The target is the protein with UniProt accession Q2FT37.

Target sequence: MGHHLKRVVSPKSWGIPRKTDKFVTKTSPGPHNKNALPIVVWARDQMGIVRNMKEAKHVLREREIIVNGRPVRHPDMGIGIFDIVSIPKSGKHYRILRDKKGRHVTIPIDEDAASSRLVKITNKTIVKGGRIQLNLRDGSNVLTDKQYKSGDSIVLSLKEGQKNEIIDHFPFQPGNMAMIIGGKHSGVVGRIIEHIPVPGSLPNRVILKDESSGESFETIDEYVVMVGRESPAIDRWGIEE

Starting antibody Fv, numbered sequentially along each chain: VH: QVQLVQSGAEVKKPGASVKVSCKASGYTFTLYYMHWVRQAPGQGLEWVGWINPVIGGTFYAQKFRGRVTMTRDTSISTAYMELSRLRSDDTAVYYCAREYDFMMGYSDYWGRGTLVTVSS VL: QAVLTQPPSVSGAPGQRVTISCTGSSSNIGAGYDVHWYQQLPGTAPKLLIYGNSNRPSGVPDRFSGSKSGTSASLAITGLQAEDEADYYCQSIDSSLTAGVFGGGTQLTVL

Predicted structure:
Amino acid sequence: MGHHLKRVVSPKSWGIPRKTDKFVTKTSPGPHNKNALPIVVWARDQMGIVRNMKEAKHVLREREIIVNGRPVRHPDMGIGIFDIVSIPKSGKHYRILRDKKGRHVTIPIDEDAASSRLVKITNKTIVKGGRIQLNLRDGSNVLTDKQYKSGDSIVLSLKEGQKNEIIDHFPFQPGNMAMIIGGKHSGVVGRIIEHIPVPGSLPNRVILKDESSGESFETIDEYVVMVGRESPAIDRWGIEE
Amino acid sequence: QVQLVQSGAEVKKPGASVKVSCKASGYTFTLYYMHWVRQAPGQGLEWVGWINPVIGGTFYAQKFRGRVTMTRDTSISTAYMELSRLRSDDTAVYYCAREYDFMMGYSDYWGRGTLVTVSS
Amino acid sequence: QAVLTQPPSVSGAPGQRVTISCTGSSSNIGAGYDVHWYQQLPGTAPKLLIYGNSNRPSGVPDRFSGSKSGTSASLAITGLQAEDEADYYCQSIDSSLTAGVFGGGTQLTVL
């Protein structure tokens, strides 16, 4: 049992995220959209850090919860997979992951692991001056002078003085490690075998090999998040166990 | 224009170590992984490993693990490969090669190579 | 023995077509991994010739082409010219070695 993380929140609390459609209709647009977990649900129901909405609003007003390096002010702000949640007052840090049933889980991490975040590139835009803006799955963006591709993952620094610097890159290509974040195979870690472009509006297909079972499987590119190159992802991100 | 300038040829005895350098220019050094590939006399190409120049993370071919160390100095845009406990079959030309922008696993710019000769 | 097998040599007359094979296994090309090709002129470093099975970098003539099928890949050179005399290497990823691998190389002679 190679584990360094413990679940501190009841699995029944995750069942509430199955009402994400309910929260989507009441929340502002933001990262992780239909799979987002409101920060108040996380803090109150999953972590027990606050007892009610009044305490949640107080904690947020005081900038006591930092998500991906930024204080959260609105209790309906959504968090999701690979987000870094920090509570500076207590020195505690967490990564949001997803279990094999597709439920959000909270993994305690140390300060060093919390100094960077993994994020998928959804598309890119050429901005004034010919620079490239990468638009990320969490709704944020970064500028770069390098041509990254949609579907790649990058690792961004959260350290003071280096915030949003790209410190690593995992191309969306055969041979690299990915995690599946939706559908039948949610939570599975596999190695990319093949991209299968599909004409029209249908999703592109991706064939992967499940490294633990050795079996191949198929999913859609929307559900694929690159988590490494040749090396297994488990040591770096704690994805299993 | 992209250039990779490698250090000069080296002659070593068995059991010694060698450190080859690769100075990059003409691009932003930290944006691209650097690969090392070697070629024994009259033989084909053999991949040694890569380094992420931003954080210093490395990945080595299994054959070289425990004997190779790849490092870099970002202030002078230079990558290094050190191979220890040299054997006569380590005699080869060692190349540094920059990873291409759009596709990992191959290299678009190569250094001219550094000949390392291991003989008693 | 190289993980990827290439013929040791091939030859052709100017203007002719030659092909160079790169034979792998179910743990590399047969697993679906891309194949890349390099040209190495005598006394020089390798130069990228084909990437991603069939794509040519800028500056590579269209008489060079690549393809992949099953567990094998092929480099084709049409309109053979004297300057094509070189060594050619294929490259892929091997899952059992968790590493990039090169073919053994093919010496092309232009007659």

All structures and binding outcomes described here are computational predictions, and none has been measured.

## Candidate 1

VH Ile55Thr in CDR-H2 and VL Tyr33Val in CDR-L1 are applied to the starting design, a baseline too uncertainly placed for contacts to be assigned. What the pair produces is weaker predicted binding. The variant also lacks a reliable placement, so contacts cannot explain the decline, and neither mutation is kept.

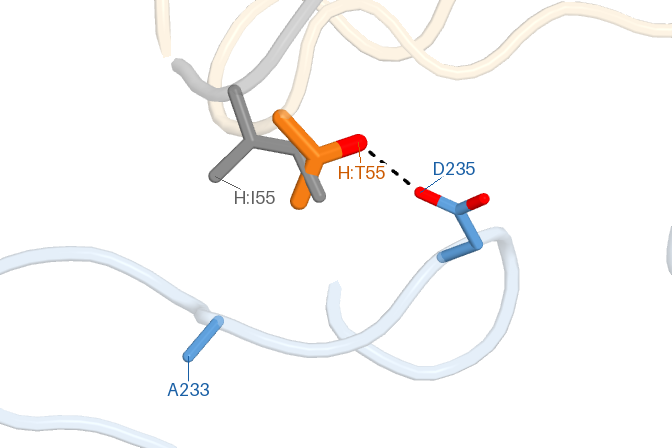
VH Ile55Thr near target Ala233 and Asp235, with the baseline overlaid on the new pose (old side chain gray, new orange, target residues blue). Throughout, dashed lines are the polar contacts of just the one model drawn; only those that persist from model to model count as bonds in the text.

## Candidate 2

VH Tyr32Trp enlarges a CDR-H1 aromatic, while VH Phe102Thr removes one from CDR-H3. Neither original residue has dependable contacts. The mutations weaken predicted binding and are dropped. With the interface still undefined, the cause remains open.

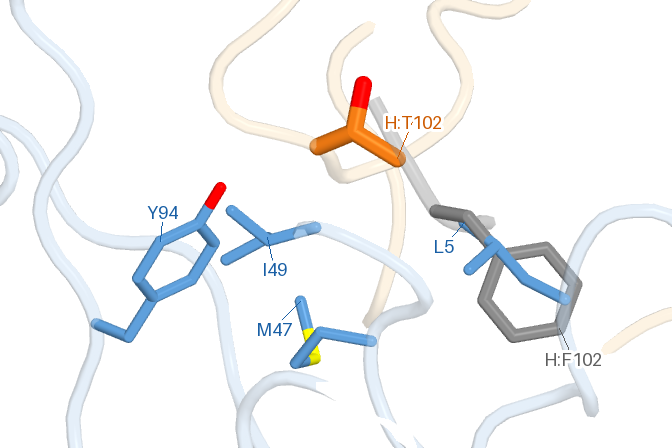
VH Phe102Thr with target Leu5, Met47, Ile49 and Tyr94, the baseline overlaid on the new pose.

## Candidate 3

VH Val54Lys and VH Ile55Ser make two hydrophobic CDR-H2 residues polar, again without known prior contacts. Taken together, they appear to favor binding strongly in the model, and this becomes the baseline.

A defined interface emerges, with VH Lys54 against target Met47 and Gly48, and VH Ser55 grazing Gln46 and Met47. Polar residues may suit a partly exposed site, where lysine can pack through its hydrocarbon stem while keeping its charge in water.

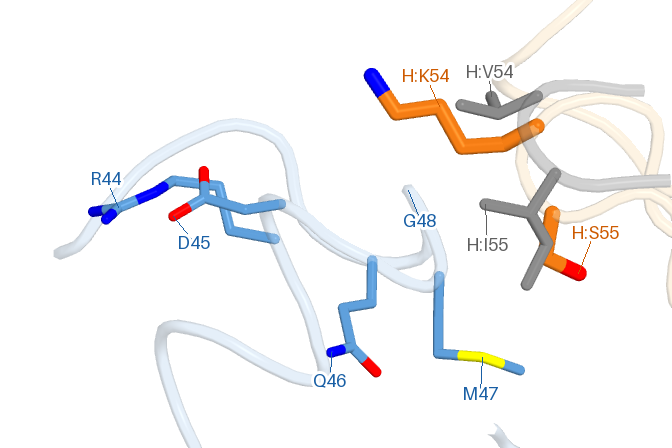
VH Val54Lys and Ile55Ser beside target Arg44 through Gly48, the previous baseline overlaid on the new pose.

## Candidate 4

VH Lys54Val is paired with VH Phe102Met. The lysine rests on target Met47 and Gly48, while the phenylalanine contacts target Ile49, Val59 and Ile87 and makes a backbone hydrogen bond to Ser90. With both mutations introduced, the predicted verdict is severe impairment, and the baseline stands.

The binder no longer docks reliably. Flexible methionine may fill the hydrophobic patch less well than a ring, but the return of valine could equally be responsible.

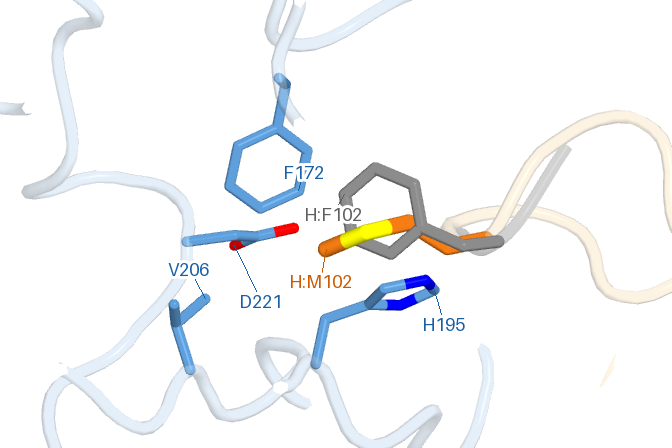
VH Phe102Met with target Phe172, His195, Val206 and Asp221, the baseline overlaid on the new pose.

## Candidate 5

VH Lys54Val again replaces the residue beside target Met47 and Gly48, and VH Phe102Tyr adds a hydroxyl to the ring facing target Ile49, Val59 and Ile87. For this variant, computed affinity declines sharply, and it is set aside.

No trustworthy interface remains. Burying a hydroxyl may be costly, although the valine shared with candidate 4 could account for both results.

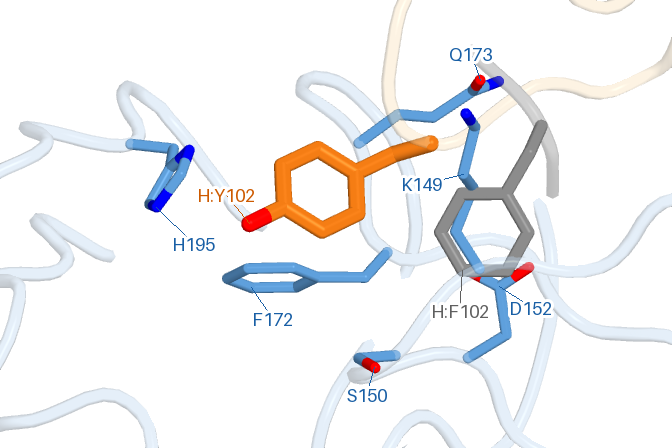
VH Phe102Tyr with nearby target residues including Lys149, Asp152, Phe172 and His195, the baseline overlaid on the new pose.

## Candidate 6

In CDR-H1, VH Leu31Ala shortens a residue lying against target Gly48 and Arg51. VH Tyr33Met replaces one that leans on target Lys92 and hydrogen-bonds to Tyr94. What these mutations produce is far weaker modelled binding, so neither is retained.

The placement becomes uncertain. Methionine cannot reproduce the tyrosine's hydroxyl bond, which may matter alongside the reduced packing surface of alanine.

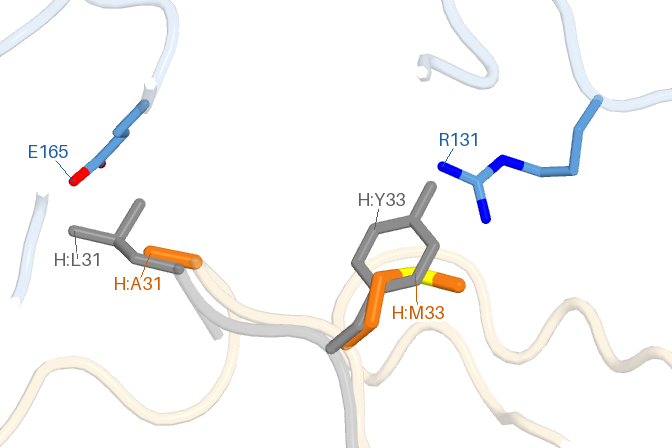
VH Tyr33Met and Leu31Ala with target Arg131 and Glu165, the baseline overlaid on the new pose.

## Candidate 7

VH Leu31Phe enlarges the residue next to target Gly48 and Arg51, and VH Asn52Met removes an amide bonded to the backbone of target Met47. The combination greatly weakens predicted binding and is discarded. New contacts cannot be trusted, but losing the hydrogen bond and crowding at position 31 are both plausible causes.

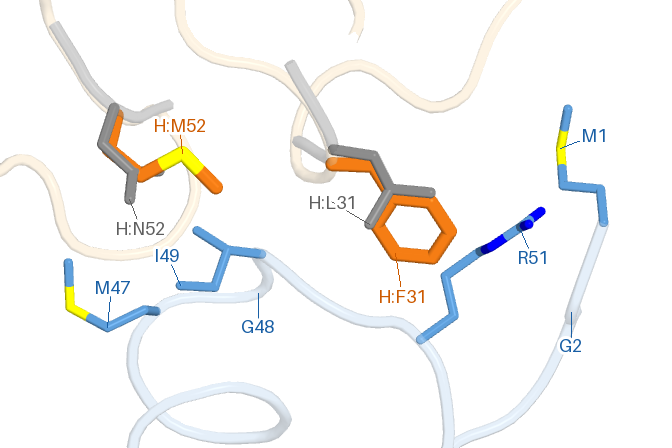
VH Leu31Phe and Asn52Met with target Met1, Gly2, Met47, Gly48, Ile49 and Arg51.

## Candidate 8

VH Glu99Tyr replaces the CDR-H3 salt-bridge partner of target Lys92, and VL Tyr33Gln replaces a ring resting on target Lys89. As a pair, they appear to disfavor binding heavily in the prediction, leaving the baseline unchanged. The complex is poorly defined, perhaps because tyrosine cannot balance the charge of Lys92, though the VL mutation may contribute.

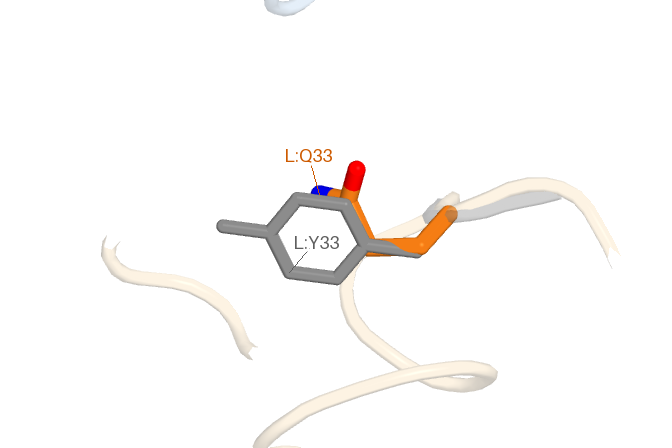
VL Tyr33Gln, with the baseline overlaid on the new pose and no target residue close enough to draw.

## Candidate 9

VH Leu31His alters the contact with target Gly48 and Arg51, while VL Thr98Ser trims a CDR-L3 residue touching target Asp110 and Glu111. Once they are introduced, the computed verdict is improvement, and both enter the baseline.

VH His31 lies against Arg51 and hydrogen-bonds to it. VL Ser98 keeps the Asp110 contact and bonds to the Glu111 backbone. Either new bond could explain the gain, since these charged target loops offer polar partners as well as packing surface.

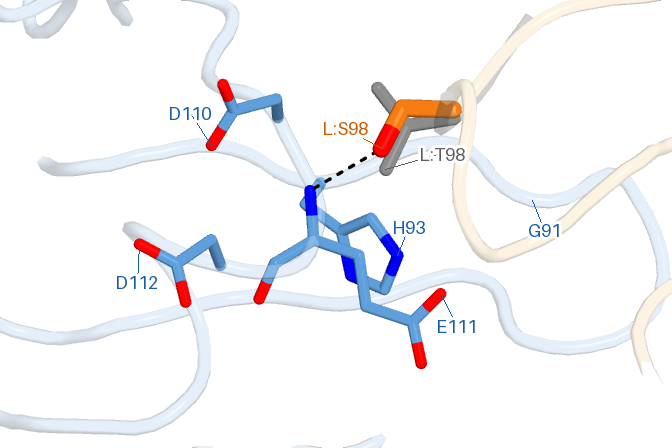
VL Thr98Ser with target Gly91, His93, Asp110, Glu111 and Asp112.

## Candidate 10

VH Lys54Met removes the charge from a residue contacting target Met47. VL Gly100His adds a side chain at a CDR-L3 position with no consistent target contact. The variant's predicted affinity falls steeply, and it is not adopted.

The binder takes a different pose, with VH Met54 on target Glu165 and Ile167, and VL His100 hydrogen-bonded to Glu230. The shift suggests that one or both mutations fit the previous site poorly.

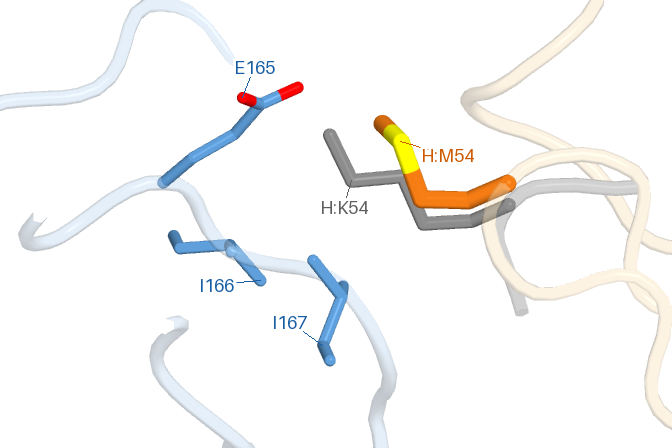
VH Lys54Met with target Glu165, Ile166 and Ile167, the baseline overlaid on the new pose.

## Candidate 11

VH Met103Trp accompanies VL Gly100Tyr. The methionine touches target Val59, Glu64 and Ile87 and shares a backbone-to-backbone hydrogen bond with Ser90, whereas the glycine has no regular partner. The pair improves predicted binding and is carried forward.

VH Trp103 preserves those contacts and reaches target Ile49 and Ile65, while VL Tyr100 hydrogen-bonds to target Lys92. Elsewhere, framework VH Arg65 gains a salt bridge to target Asp110, and VH Phe102 a backbone bond to Lys92. Fuller hydrophobic coverage and added polar bonds may both help, but their shares cannot be separated.

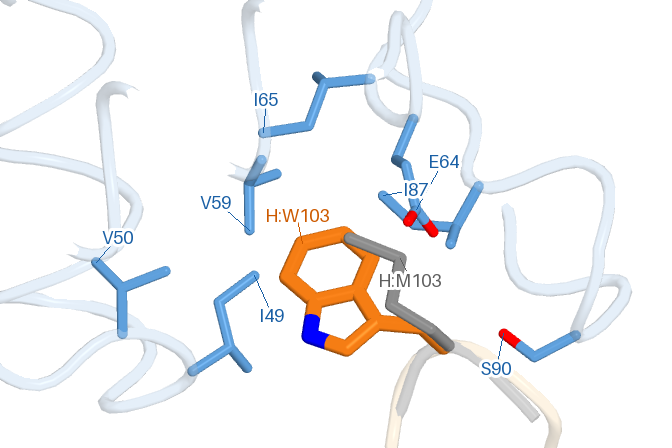
VH Met103Trp with target Ile49, Val50, Val59, Glu64, Ile65, Ile87 and Ser90.

## Candidate 12

VH Met104Arg changes a residue that only brushes target Lys89 and Ser90, and VL Ile93Tyr one that sits against Ser90. Together they appear to favor binding in the model, and the baseline takes both.

VH Arg104 remains just as peripheral. VL Tyr93 packs against target Gly91 and Glu111, hydrogen-bonding to the former's backbone and to the latter. Its reach and hydroxyl offer a plausible explanation, although it is never tested alone.

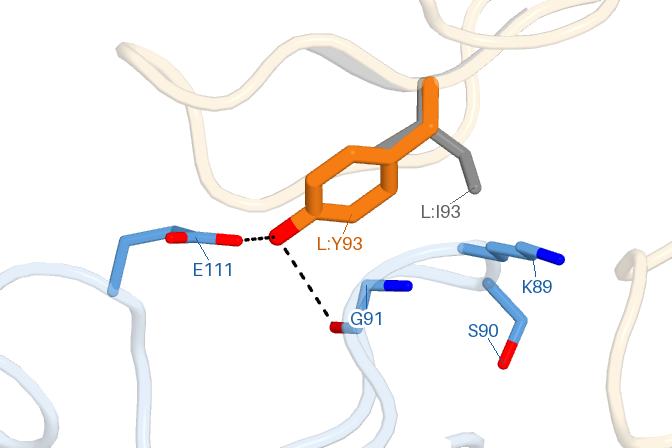
VL Ile93Tyr with target Lys89, Ser90, Gly91 and Glu111.

## Candidate 13

VH Tyr33Arg replaces the ring engaging target Lys92 and Tyr94, and VH Asn52Ile the amide bonded to the target Met47 backbone. If both are introduced, the expected verdict is severe impairment, so the baseline is retained.

The binder loses its defined position. Arginine may repel Lys92, and the isoleucine side chain cannot hydrogen-bond. Candidates 6 and 7 are consistent with both positions being sensitive.

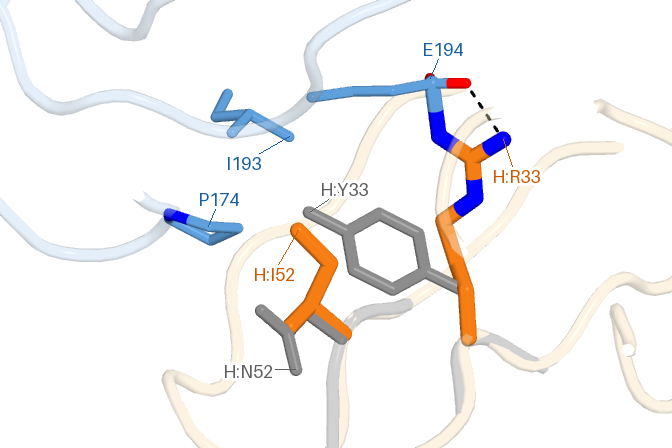
VH Tyr33Arg and Asn52Ile with target Pro174, Ile193 and Glu194, the baseline overlaid on the new pose.

## Candidate 14

VH Lys54Thr shortens the residue on target Met47, and VL Tyr33Trp enlarges a ring skimming target Pro88, Lys89 and Glu111. For this variant, predicted affinity holds roughly steady, and the baseline stays.

VH Thr54 contacts target Met47 and Gly48, and VL Trp33 covers Pro88 through Gly91. However, VH Arg65 loses its salt bridge to target Asp110, and VL Ser95 its contact with Glu111, so gains and losses may cancel. A positive charge at VH position 54 seems dispensable here.

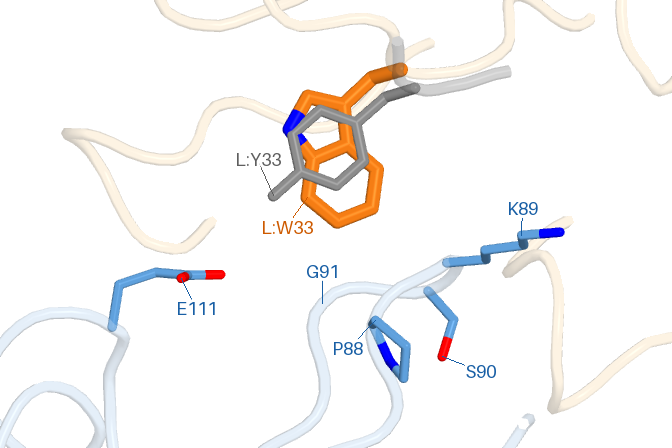
VL Tyr33Trp with target Pro88 through Gly91 and Glu111.

## What the predictions favor

Candidate 12 ranks best overall, with predicted binding far better than that of the starting design.

Its sequence is: VH: QVQLVQSGAEVKKPGASVKVSCKASGYTFTHYYMHWVRQAPGQGLEWVGWINPKSGGTFYAQKFRGRVTMTRDTSISTAYMELSRLRSDDTAVYYCAREYDFWRGYSDYWGRGTLVTVSS VL: QAVLTQPPSVSGAPGQRVTISCTGSSSNIGAGYDVHWYQQLPGTAPKLLIYGNSNRPSGVPDRFSGSKSGTSASLAITGLQAEDEADYYCQSYDSSLSAYVFGGGTQLTVL

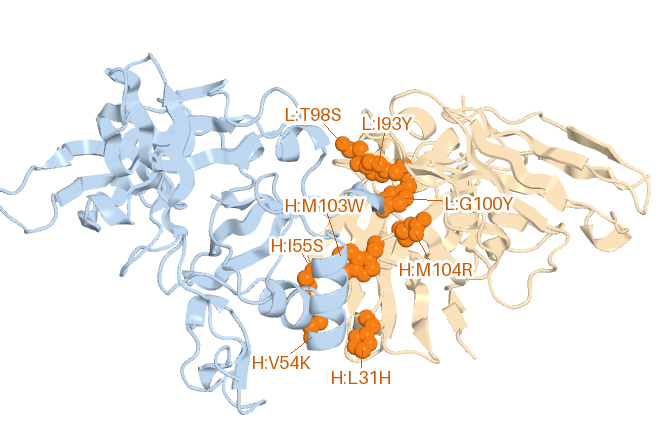
The whole final complex, with the target pale blue, the binder pale orange and side chains differing from the start as orange spheres.

The predictions favor large aromatics, VH Phe102 and Trp103, over the target's hydrophobic patch around Ile49, Val59, Ile65 and Ile87, with backbone bonds to Ser90. Target Lys92 is best met by an acid, VH Glu99, and by the aromatics VH Tyr33, VH Trp50 and VL Tyr100. Around this core, hydrogen-bonding side chains are preferred: VH His31 for target Arg51, VH Asn52 for the Met47 backbone, and VL Tyr93 and Ser98 for Glu111. VH Phe59 and Arg65 add packing and charge pairing at target Asp110.

The predictions argue against hydrophobic valine or methionine at VH position 54, where lysine and threonine are accommodated, and against replacing VH Tyr33, Asn52, Glu99 or Phe102. Because every candidate changes two residues, these preferences for individual positions remain inferences.